# Fitting a helical minibinder to a Christensenella thioesterase family protein

This site on a thioesterase family protein from Christensenella posed a problem of mixed chemistry. A helix offered a hydrophobic patch, while the neighbouring strand and loops presented backbone groups, hydroxyls and a tyrosine ring, with charged residues nearby. A binder had to cover the greasy surface while compensating any polar groups it took away from water.

The target sequence was: MEQTKTAYAETTHIVMSEDINQLGNLHGGTLMQWVDIIGAVAATRHAHSTVTTAALDSMDFKHPVPLGAIVTLQAAVTWTGRTSLEVRVDVYSEKSNCVVKKRTNTAYLVFVALGYDGKPHEVPPFTPRTDSEKREYERAARRREARLARKNSEEE

The starting minibinder, 89 residues long, was: SRREKWNVFRLQNKLLYEIRKGEVDEEKIKELIKNEFEVAKSFKEEDRKKMVKRTKDLEKALKEYKGPKDNKKIYDAIQNAMFVLLELF

Here is the predicted structure of the unmutated complex.
Amino acid sequence: MEQTKTAYAETTHIVMSEDINQLGNLHGGTLMQWVDIIGAVAATRHAHSTVTTAALDSMDFKHPVPLGAIVTLQAAVTWTGRTSLEVRVDVYSEKSNCVVKKRTNTAYLVFVALGYDGKPHEVPPFTPRTDSEKREYERAARRREARLARKNSEEE
Amino acid sequence: SRREKWNVFRLQNKLLYEIRKGEVDEEKIKELIKNEFEVAKSFKEEDRKKMVKRTKDLEKALKEYKGPKDNKKIYDAIQNAMFVLLELF
Repeated sequence: MEQTKTAYAETTHIVMSEDINQLGNLHGGTLMQWVDIIGAVAATRHAHSTVTTAALDSMDFKHPVPLGAIVTLQAAVTWTGRTSLEVRVDVYSEKSNCVVKKRTNTAYLVFVALGYDGKPHEVPPFTPRTDSEKREYERAARRREARLARKNSEEE
Repeated sequence: SRREKWNVFRLQNKLLYEIRKGEVDEEKIKELIKNEFEVAKSFKEEDRKKMVKRTKDLEKALKEYKGPKDNKKIYDAIQNAMFVLLELF
């Protein structure tokens, strides 16, 4: 059996004056935009079609990221359904003169592949190969179940 | 630059969403065309040629746009440029 490659994308930003809040740290809304975009890149590469964000799990930012920091975002597909997929985005920061990266957050996003008609398209299945991928796939399935349970509760 | 590619990709996705809902904002598409040409200048020659070609296709589709039955042509042209850009992230 041929191995399925994990769809992946990575980008690096330098925190600039337009990215910061009044305290001189990366604005949470800006970081969420960066996360959504790089997640969409990975999802689009895997799906071979346009995608739309269907869910983003809430995130707490544990460490402030100051002006001038180097932020690396790494996105990888973790799970697929028929027309949807989950992407994990890891966020790392480092100070400009420091060699040590620190993971500041992990985000999980759900995308749906859509065609022009607005209807969901089938996506290539992601088949986990390593033990780490298999564990993450199982965790992603549990995250999906939790999202569905929250959505049903809120609609009532 | 990375910010320029990022902003182009974001605008592409916003417009693809709007067009699926039947909304064609010609001024935003003109802005996208300008931004796509600008970001293409930073690509190496082969990639620049691909991006310029897709952007010219979008420009033509906009010039020929007459109403909702042409929405898909605009959508496809934006999407084609988007996939070229995605190869370069």

All structures and binding effects described here were predicted; none came from measurement.

The binder met the target mainly through its first and fourth helices. A script chose the replacements, and each candidate was built on and compared with the incumbent, the best design up to that point.

## Lys72Trp

Lys72Trp amounted to a downgrade in predicted binding. In the binder's fourth helix, Lys72 had rested against target Tyr116, but the tryptophan variant could not be placed reliably on the target. Exchanging a flexible cation for a bulky, neutral ring may have spoiled either the fit or the electrostatics. The starting design remained the incumbent.

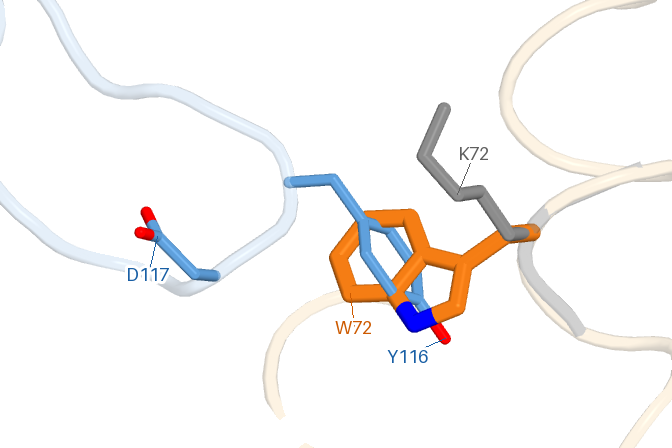
Lys72Trp is laid onto the earlier design's pose, with the old side chain gray, the new one orange, and target Tyr116 and Asp117 blue. Here and below, any dashes link polar atoms that lie close in one sampled model; the text counts only contacts that most of the models share.

## Asn71Met

The modelled interaction between the target and the Asn71Met variant suffered. Binder Asn71, also in the fourth helix, had only grazed target Tyr116. Methionine replaced its polar amide with a longer, greasier chain, and the candidate had no trustworthy binding arrangement. So faint an original contact did not explain the loss, and asparagine stayed.

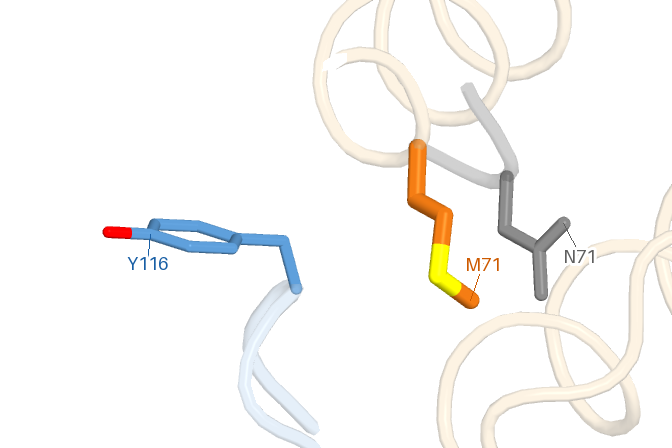
Asn71Met is shown beside target Tyr116.

## Arg20Glu

Against the target, the Arg20Glu variant was predicted to perform worse than the incumbent. Arg20, in the binder's first helix, had lain against target Leu114 and Tyr116; with glutamate, the binder's placement became uncertain. That target loop also carried Asp117, so repulsion between acids was a plausible cause. The replacement was dropped.

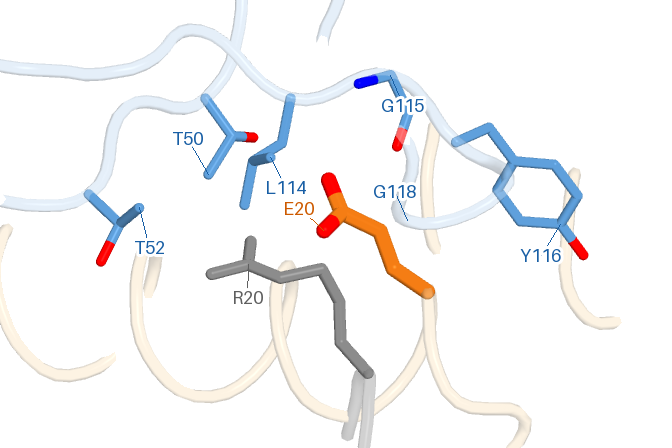
Arg20Glu is shown with target Thr50, Leu114 and Tyr116.

## Arg2Ser and Trp6Met

With Arg2Ser and Trp6Met together, predicted binding went up sharply. Both sat early in the binder's first helix. Ser2 brushed target Thr11 and Thr12, as arginine had. Met6 kept the tryptophan's contacts with target Thr11, His13, Trp34 and Ile37, but no longer reached Ile38. Elsewhere, binder Met82 settled against target Thr44, and binder Tyr75 lost its hydrogen bond to target Thr50.

A flexible methionine may have fitted between the target's strand and helix more comfortably than a rigid indole, although neither replacement was tested alone. The pair was carried forward in the new incumbent.

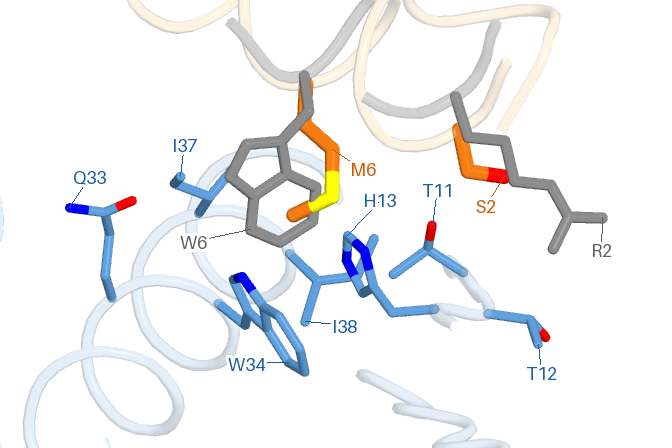
Arg2Ser and Trp6Met are shown with target Thr11, Thr12, His13, Trp34, Ile37 and Ile38.

## Phe9Ile and Arg20Leu

In computed binding, Phe9Ile with Arg20Leu was a large step backward from the incumbent. In the binder's first helix, Phe9 had covered target Ala40 and Val41, whereas isoleucine reached only Val41. Binder Leu20 kept contact with target Leu114 and Tyr116 and added Gly118, but could not supply the hydrogen bond that arginine by then made to target Thr50.

New contacts elsewhere, including binder Tyr17 against target Leu114, did not compensate. Reduced coverage of the hydrophobic patch, the changed chemistry at position 20, or both could have been responsible. Neither replacement was kept.

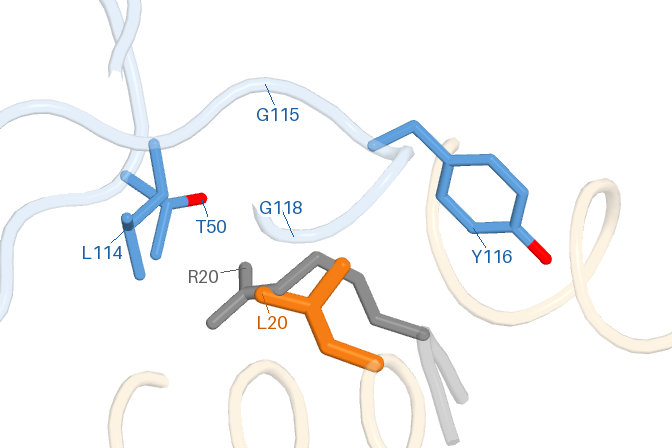
Arg20Leu is shown with target Thr50, Leu114, Tyr116 and Gly118.

## Phe89Ala

According to the prediction, Phe89Ala made the binder no better or worse at holding the target. The binder's terminal phenylalanine had touched target Ile38 and Val41 and made a backbone hydrogen bond to target Arg45. Alanine instead made a backbone hydrogen bond to target Lys5, while binder Arg10 and Phe83 gained contacts and Met6 lost its touch on target Trp34. Chain ends often rearrange easily, which may explain why the ring was dispensable. The incumbent kept Phe89.

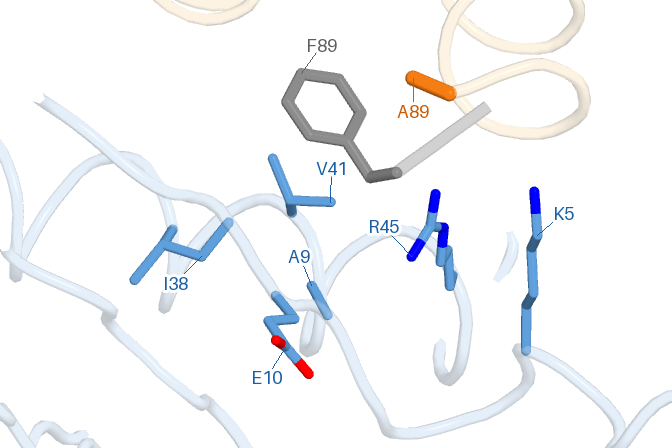
Phe89Ala is shown with target Lys5, Ile38, Val41 and Arg45.

## Arg3Thr

Arg3Thr was a downgrade to expected binding. From the start of the binder's first helix, Arg3 had formed a hydrogen bond to the backbone of target Ile14 and a salt bridge with target Asp19. Threonine merely skimmed target His13. It apparently lacked the reach and charge to serve those partners, and arginine was retained.

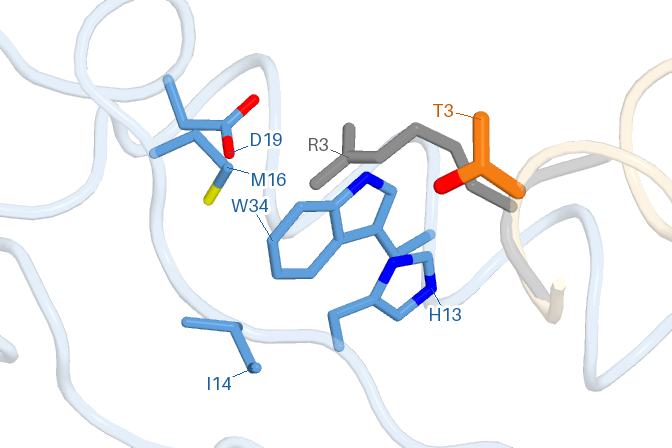
Arg3Thr is shown with target His13, Ile14 and Asp19.

## Ser2Glu and Tyr75Ile

The predicted interaction suffered badly when Ser2Glu was combined with Tyr75Ile. Binder Ser2 had lightly touched target Thr11 and Thr12, and binder Tyr75, in the fourth helix, had leaned on target Tyr116. No dependable model of the new complex emerged, so the effect of adding an acid could not be separated from that of removing an aromatic ring. Both replacements were discarded.

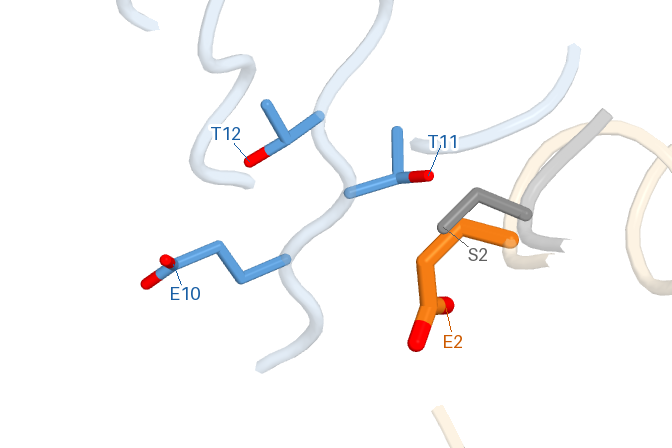
Ser2Glu is laid onto the earlier design's pose beside target Glu10, Thr11 and Thr12.

## Lys72Met

The Lys72Met variant performed worse than the incumbent in the prediction. Methionine lay against target Tyr116 just as lysine had, so the contacts did not explain the difference. The two side chains are similar in length and flexibility, which pointed toward the missing charge. A longer-range attraction to target Asp117 was one possibility, though no salt bridge was seen. Lysine stayed.

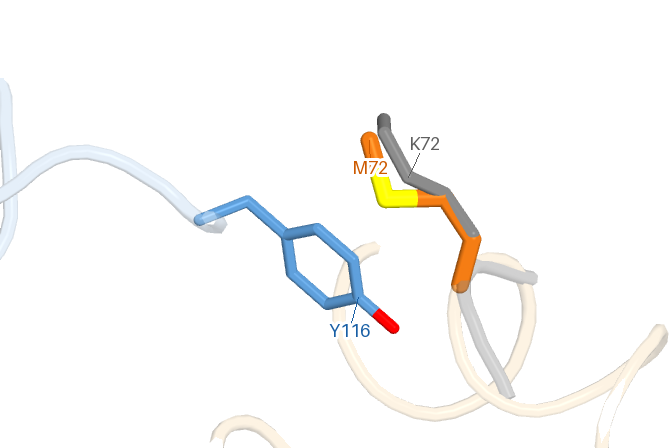
Lys72Met is shown beside target Tyr116.

## Met82Gln

With Met82Gln, computed binding went up. Met82, in the binder's fourth helix, had pressed against target Thr44. Glutamine made only glancing contact there, while binder Phe9 gained contact with the same threonine. A polar amide may have suited a partly exposed position, or left room for the phenylalanine ring. This candidate became the incumbent, carrying Ser2, Met6 and Gln82.

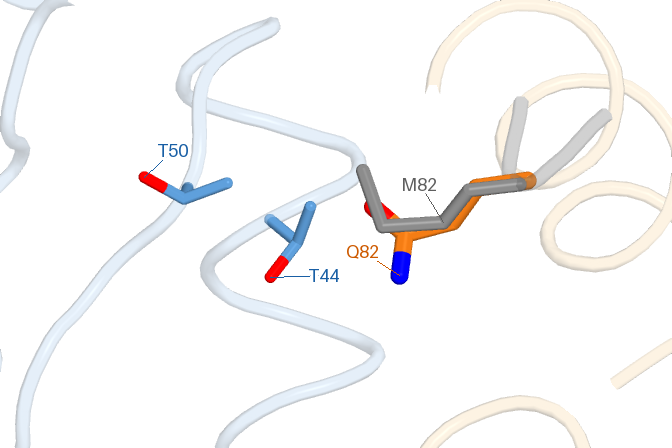
Met82Gln is shown with target Thr44 and Thr50.

## Phe9Met and Phe83Gly

For modelled binding, Phe9Met with Phe83Gly was a step backward from the incumbent. Binder Met9 retained target Ile37 and Val41 but gave up Ala40 and Thr44. In the fourth helix, binder Phe83 had rested on target His48, whereas glycine made no lasting contact. Binder Leu16 and Arg20 also let go of target Thr50, although binder Tyr75 regained its hydrogen bond there.

Both replacements removed aromatic surface, and glycine also tends to destabilize helices, so either could have contributed. The incumbent was unchanged.

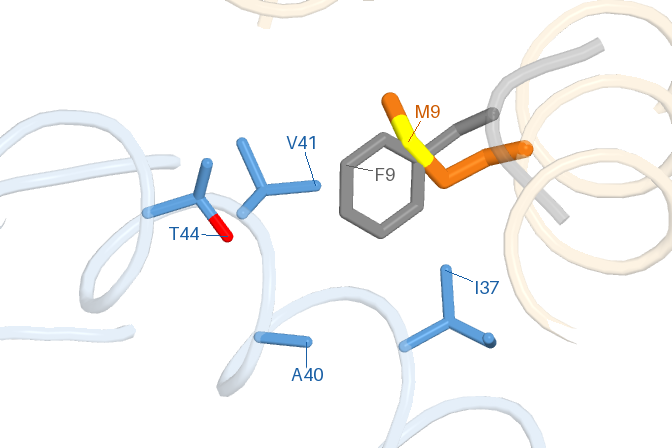
Phe9Met is shown with target Ile37, Ala40, Val41 and Thr44.

## Lys72Asn

According to the prediction, Lys72Asn made the binder much worse at holding the target. Asparagine still touched target Tyr116, so again the contacts offered no explanation. Tryptophan, methionine and asparagine differ widely in shape and polarity, yet all three were uncharged and all fell behind lysine. This suggested that charge mattered here, with asparagine's short reach and weak helix preference perhaps adding to the cost. Lys72 was kept.

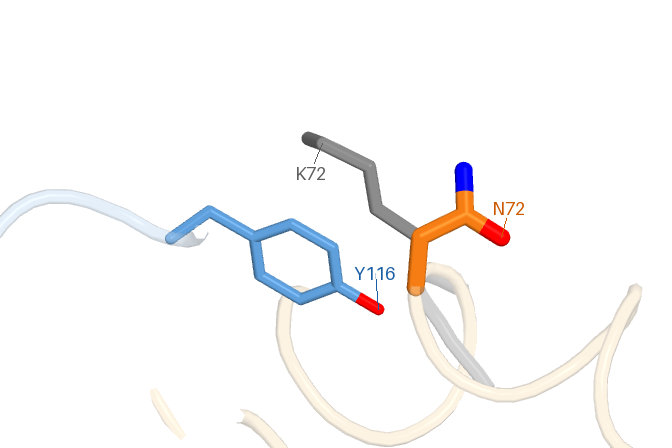
Lys72Asn is shown beside target Tyr116.

## Phe83Tyr and Leu86Met

Phe83Tyr with Leu86Met amounted to a severe downgrade in predicted binding. Both lay in the binder's fourth helix. Tyr83 exchanged packing against target His48 for a hydrogen bond to that residue's backbone. Met86 stayed against target Thr44 and Arg45, but lost leucine's contact with target Val41 and its backbone hydrogen bond to Arg45. Binder Ser2 also lost a hydrogen bond to target Thr11.

A new hydrogen bond must repay the cost of stripping water from its partners, and this one may have offered too little against the lost packing. The two effects could not be separated, and the pair was rejected.

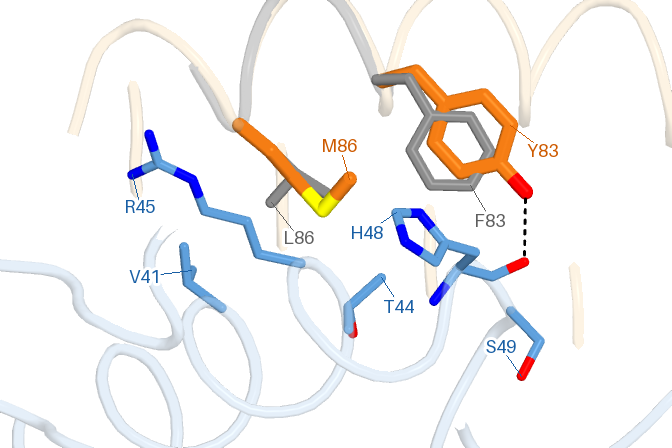
Phe83Tyr and Leu86Met are shown with target Val41, Thr44, Arg45, His48 and Ser49.

## Arg20Asp

The computed interaction between the target and the Arg20Asp variant suffered greatly. Binder Arg20 had hydrogen-bonded to target Thr50 and lain against target Tyr116, while the aspartate variant found no convincing placement. Together with the glutamate result, this supported the inference that negative charge was unwelcome near the loop bearing target Asp117. Arginine remained.

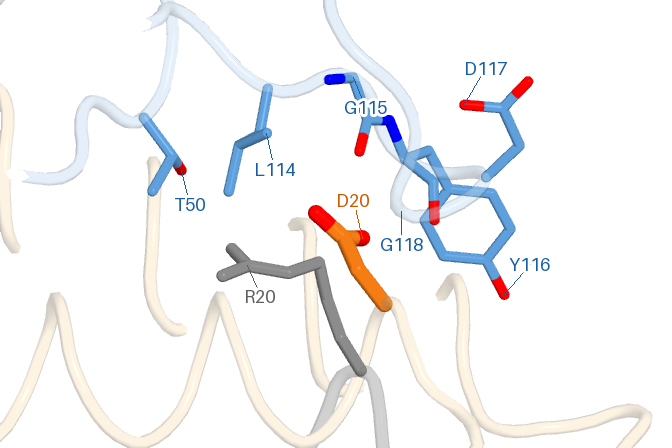
Arg20Asp is shown with target Thr50, Leu114, Tyr116 and Asp117.

## Arg3His

Against the target, the Arg3His variant was expected to perform far worse than the incumbent. Histidine kept neither the hydrogen bond to target Ile14 nor the salt bridge with target Asp19, and found no stable substitute. Farther away, binder Leu86 lost its backbone hydrogen bond to target Arg45. Being shorter than arginine and mostly uncharged at neutral pH, histidine probably shared threonine's shortcomings. It was not carried forward.

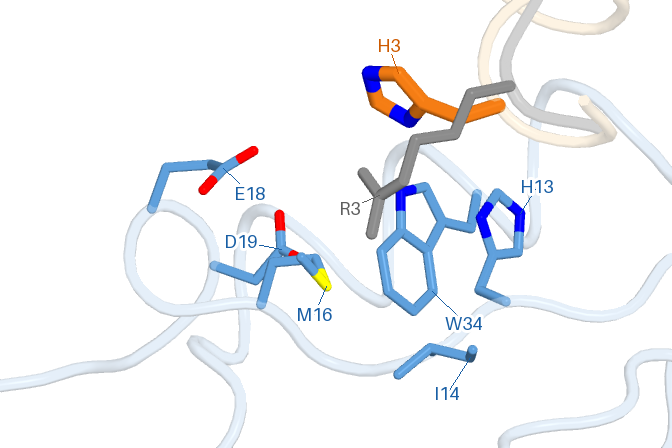
Arg3His is shown with target His13, Ile14, Glu18 and Asp19.

## Leu86Val

With Leu86Val, predicted binding rose. Valine preserved leucine's packing against target Val41, Thr44 and Arg45, though the backbone hydrogen bond to Arg45 disappeared. Binder Phe83 gained contact with target Thr44. Target Thr50 changed partners, losing binder Leu16 and Arg20 and forming hydrogen bonds with binder Tyr75 and Gln79.

The shorter side chain may have let the fourth helix settle more favorably along its length, without giving up target Val41 as methionine had. Val86 joined the incumbent.

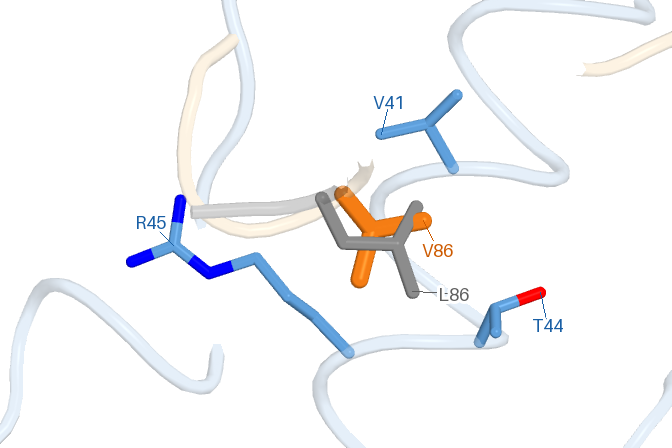
Leu86Val is shown with target Val41, Thr44 and Arg45.

## Arg20Gly and Tyr75Phe

In modelled binding, Arg20Gly with Tyr75Phe was neither a clear gain nor a clear loss. Binder Arg20 had rested on target Tyr116, whereas glycine only brushed it and the adjacent Asp117. Binder Phe75 kept its ring against target Tyr116 but lacked the hydroxyl for bonding to target Thr50. Binder Glu87 also lost its packing against target Arg45.

Unless the replacements offset each other, neither the arginine nor the hydroxyl was essential in this background. The earlier acids may therefore have done harm mainly through the charge they introduced. The incumbent stood.

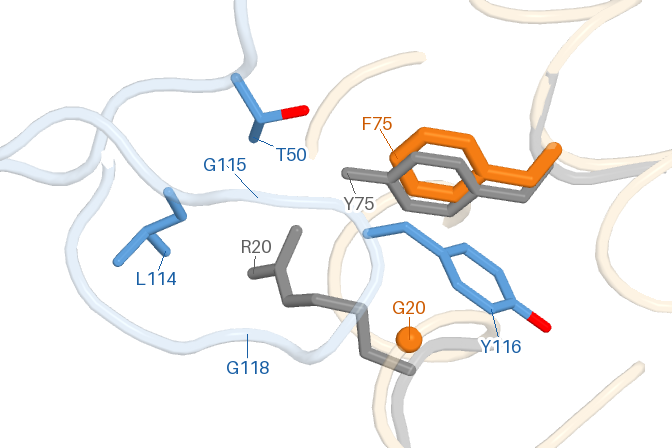
Arg20Gly and Tyr75Phe are shown with target Thr50, Leu114 and Tyr116.

## The design with Arg2Ser, Trp6Met, Met82Gln and Leu86Val

The best design overall carried these four replacements. It was predicted to bind far better than the start, and its interface was modelled with confidence.

Its sequence was: SSREKMNVFRLQNKLLYEIRKGEVDEEKIKELIKNEFEVAKSFKEEDRKKMVKRTKDLEKALKEYKGPKDNKKIYDAIQNAQFVLVELF

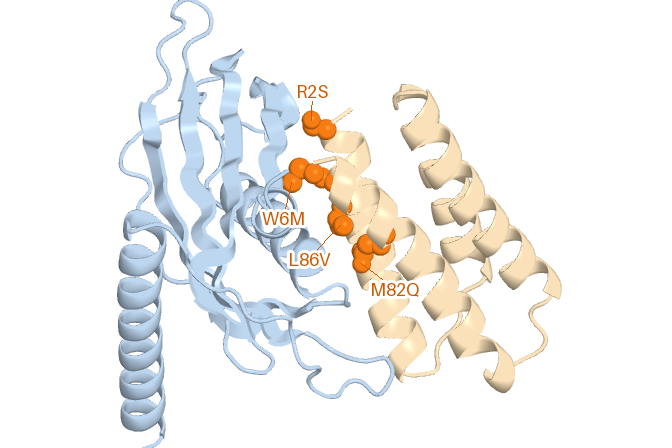
The whole final complex is shown with the target pale blue, the binder pale orange, and the side chains that differ from the start as orange spheres.

## What this target wanted from a binder

On the binder's first helix, the predictions favored arginine at position 3, reaching target Asp19 and the Ile14 backbone. They favored methionine at 6 against target Trp34 and Ile37, introduced together with serine at 2. Phenylalanine at 9 covered target Ala40 and Val41, although its alternatives were tested only in pairs.

On the fourth helix, they favored lysine at 72 beside target Tyr116, polar glutamine over methionine at 82, and compact, hydrophobic valine at 86. The best design also kept aromatic rings at 75 and 83, hydrogen bonds from binder Tyr75 and Gln79 to target Thr50, and a salt bridge from binder Glu87 to target Arg45. The ring at binder position 89 appeared dispensable, as did the Arg20 side chain and Tyr75 hydroxyl when removed together.

The predictions disfavored acids at binder position 20, shorter residues at 3, uncharged residues at 72 and methionine at 71. Candidates that removed the ring at 9, 75 or 83 also fell behind, as did tyrosine at 83 with methionine at 86, but each of those warnings rested on paired replacements.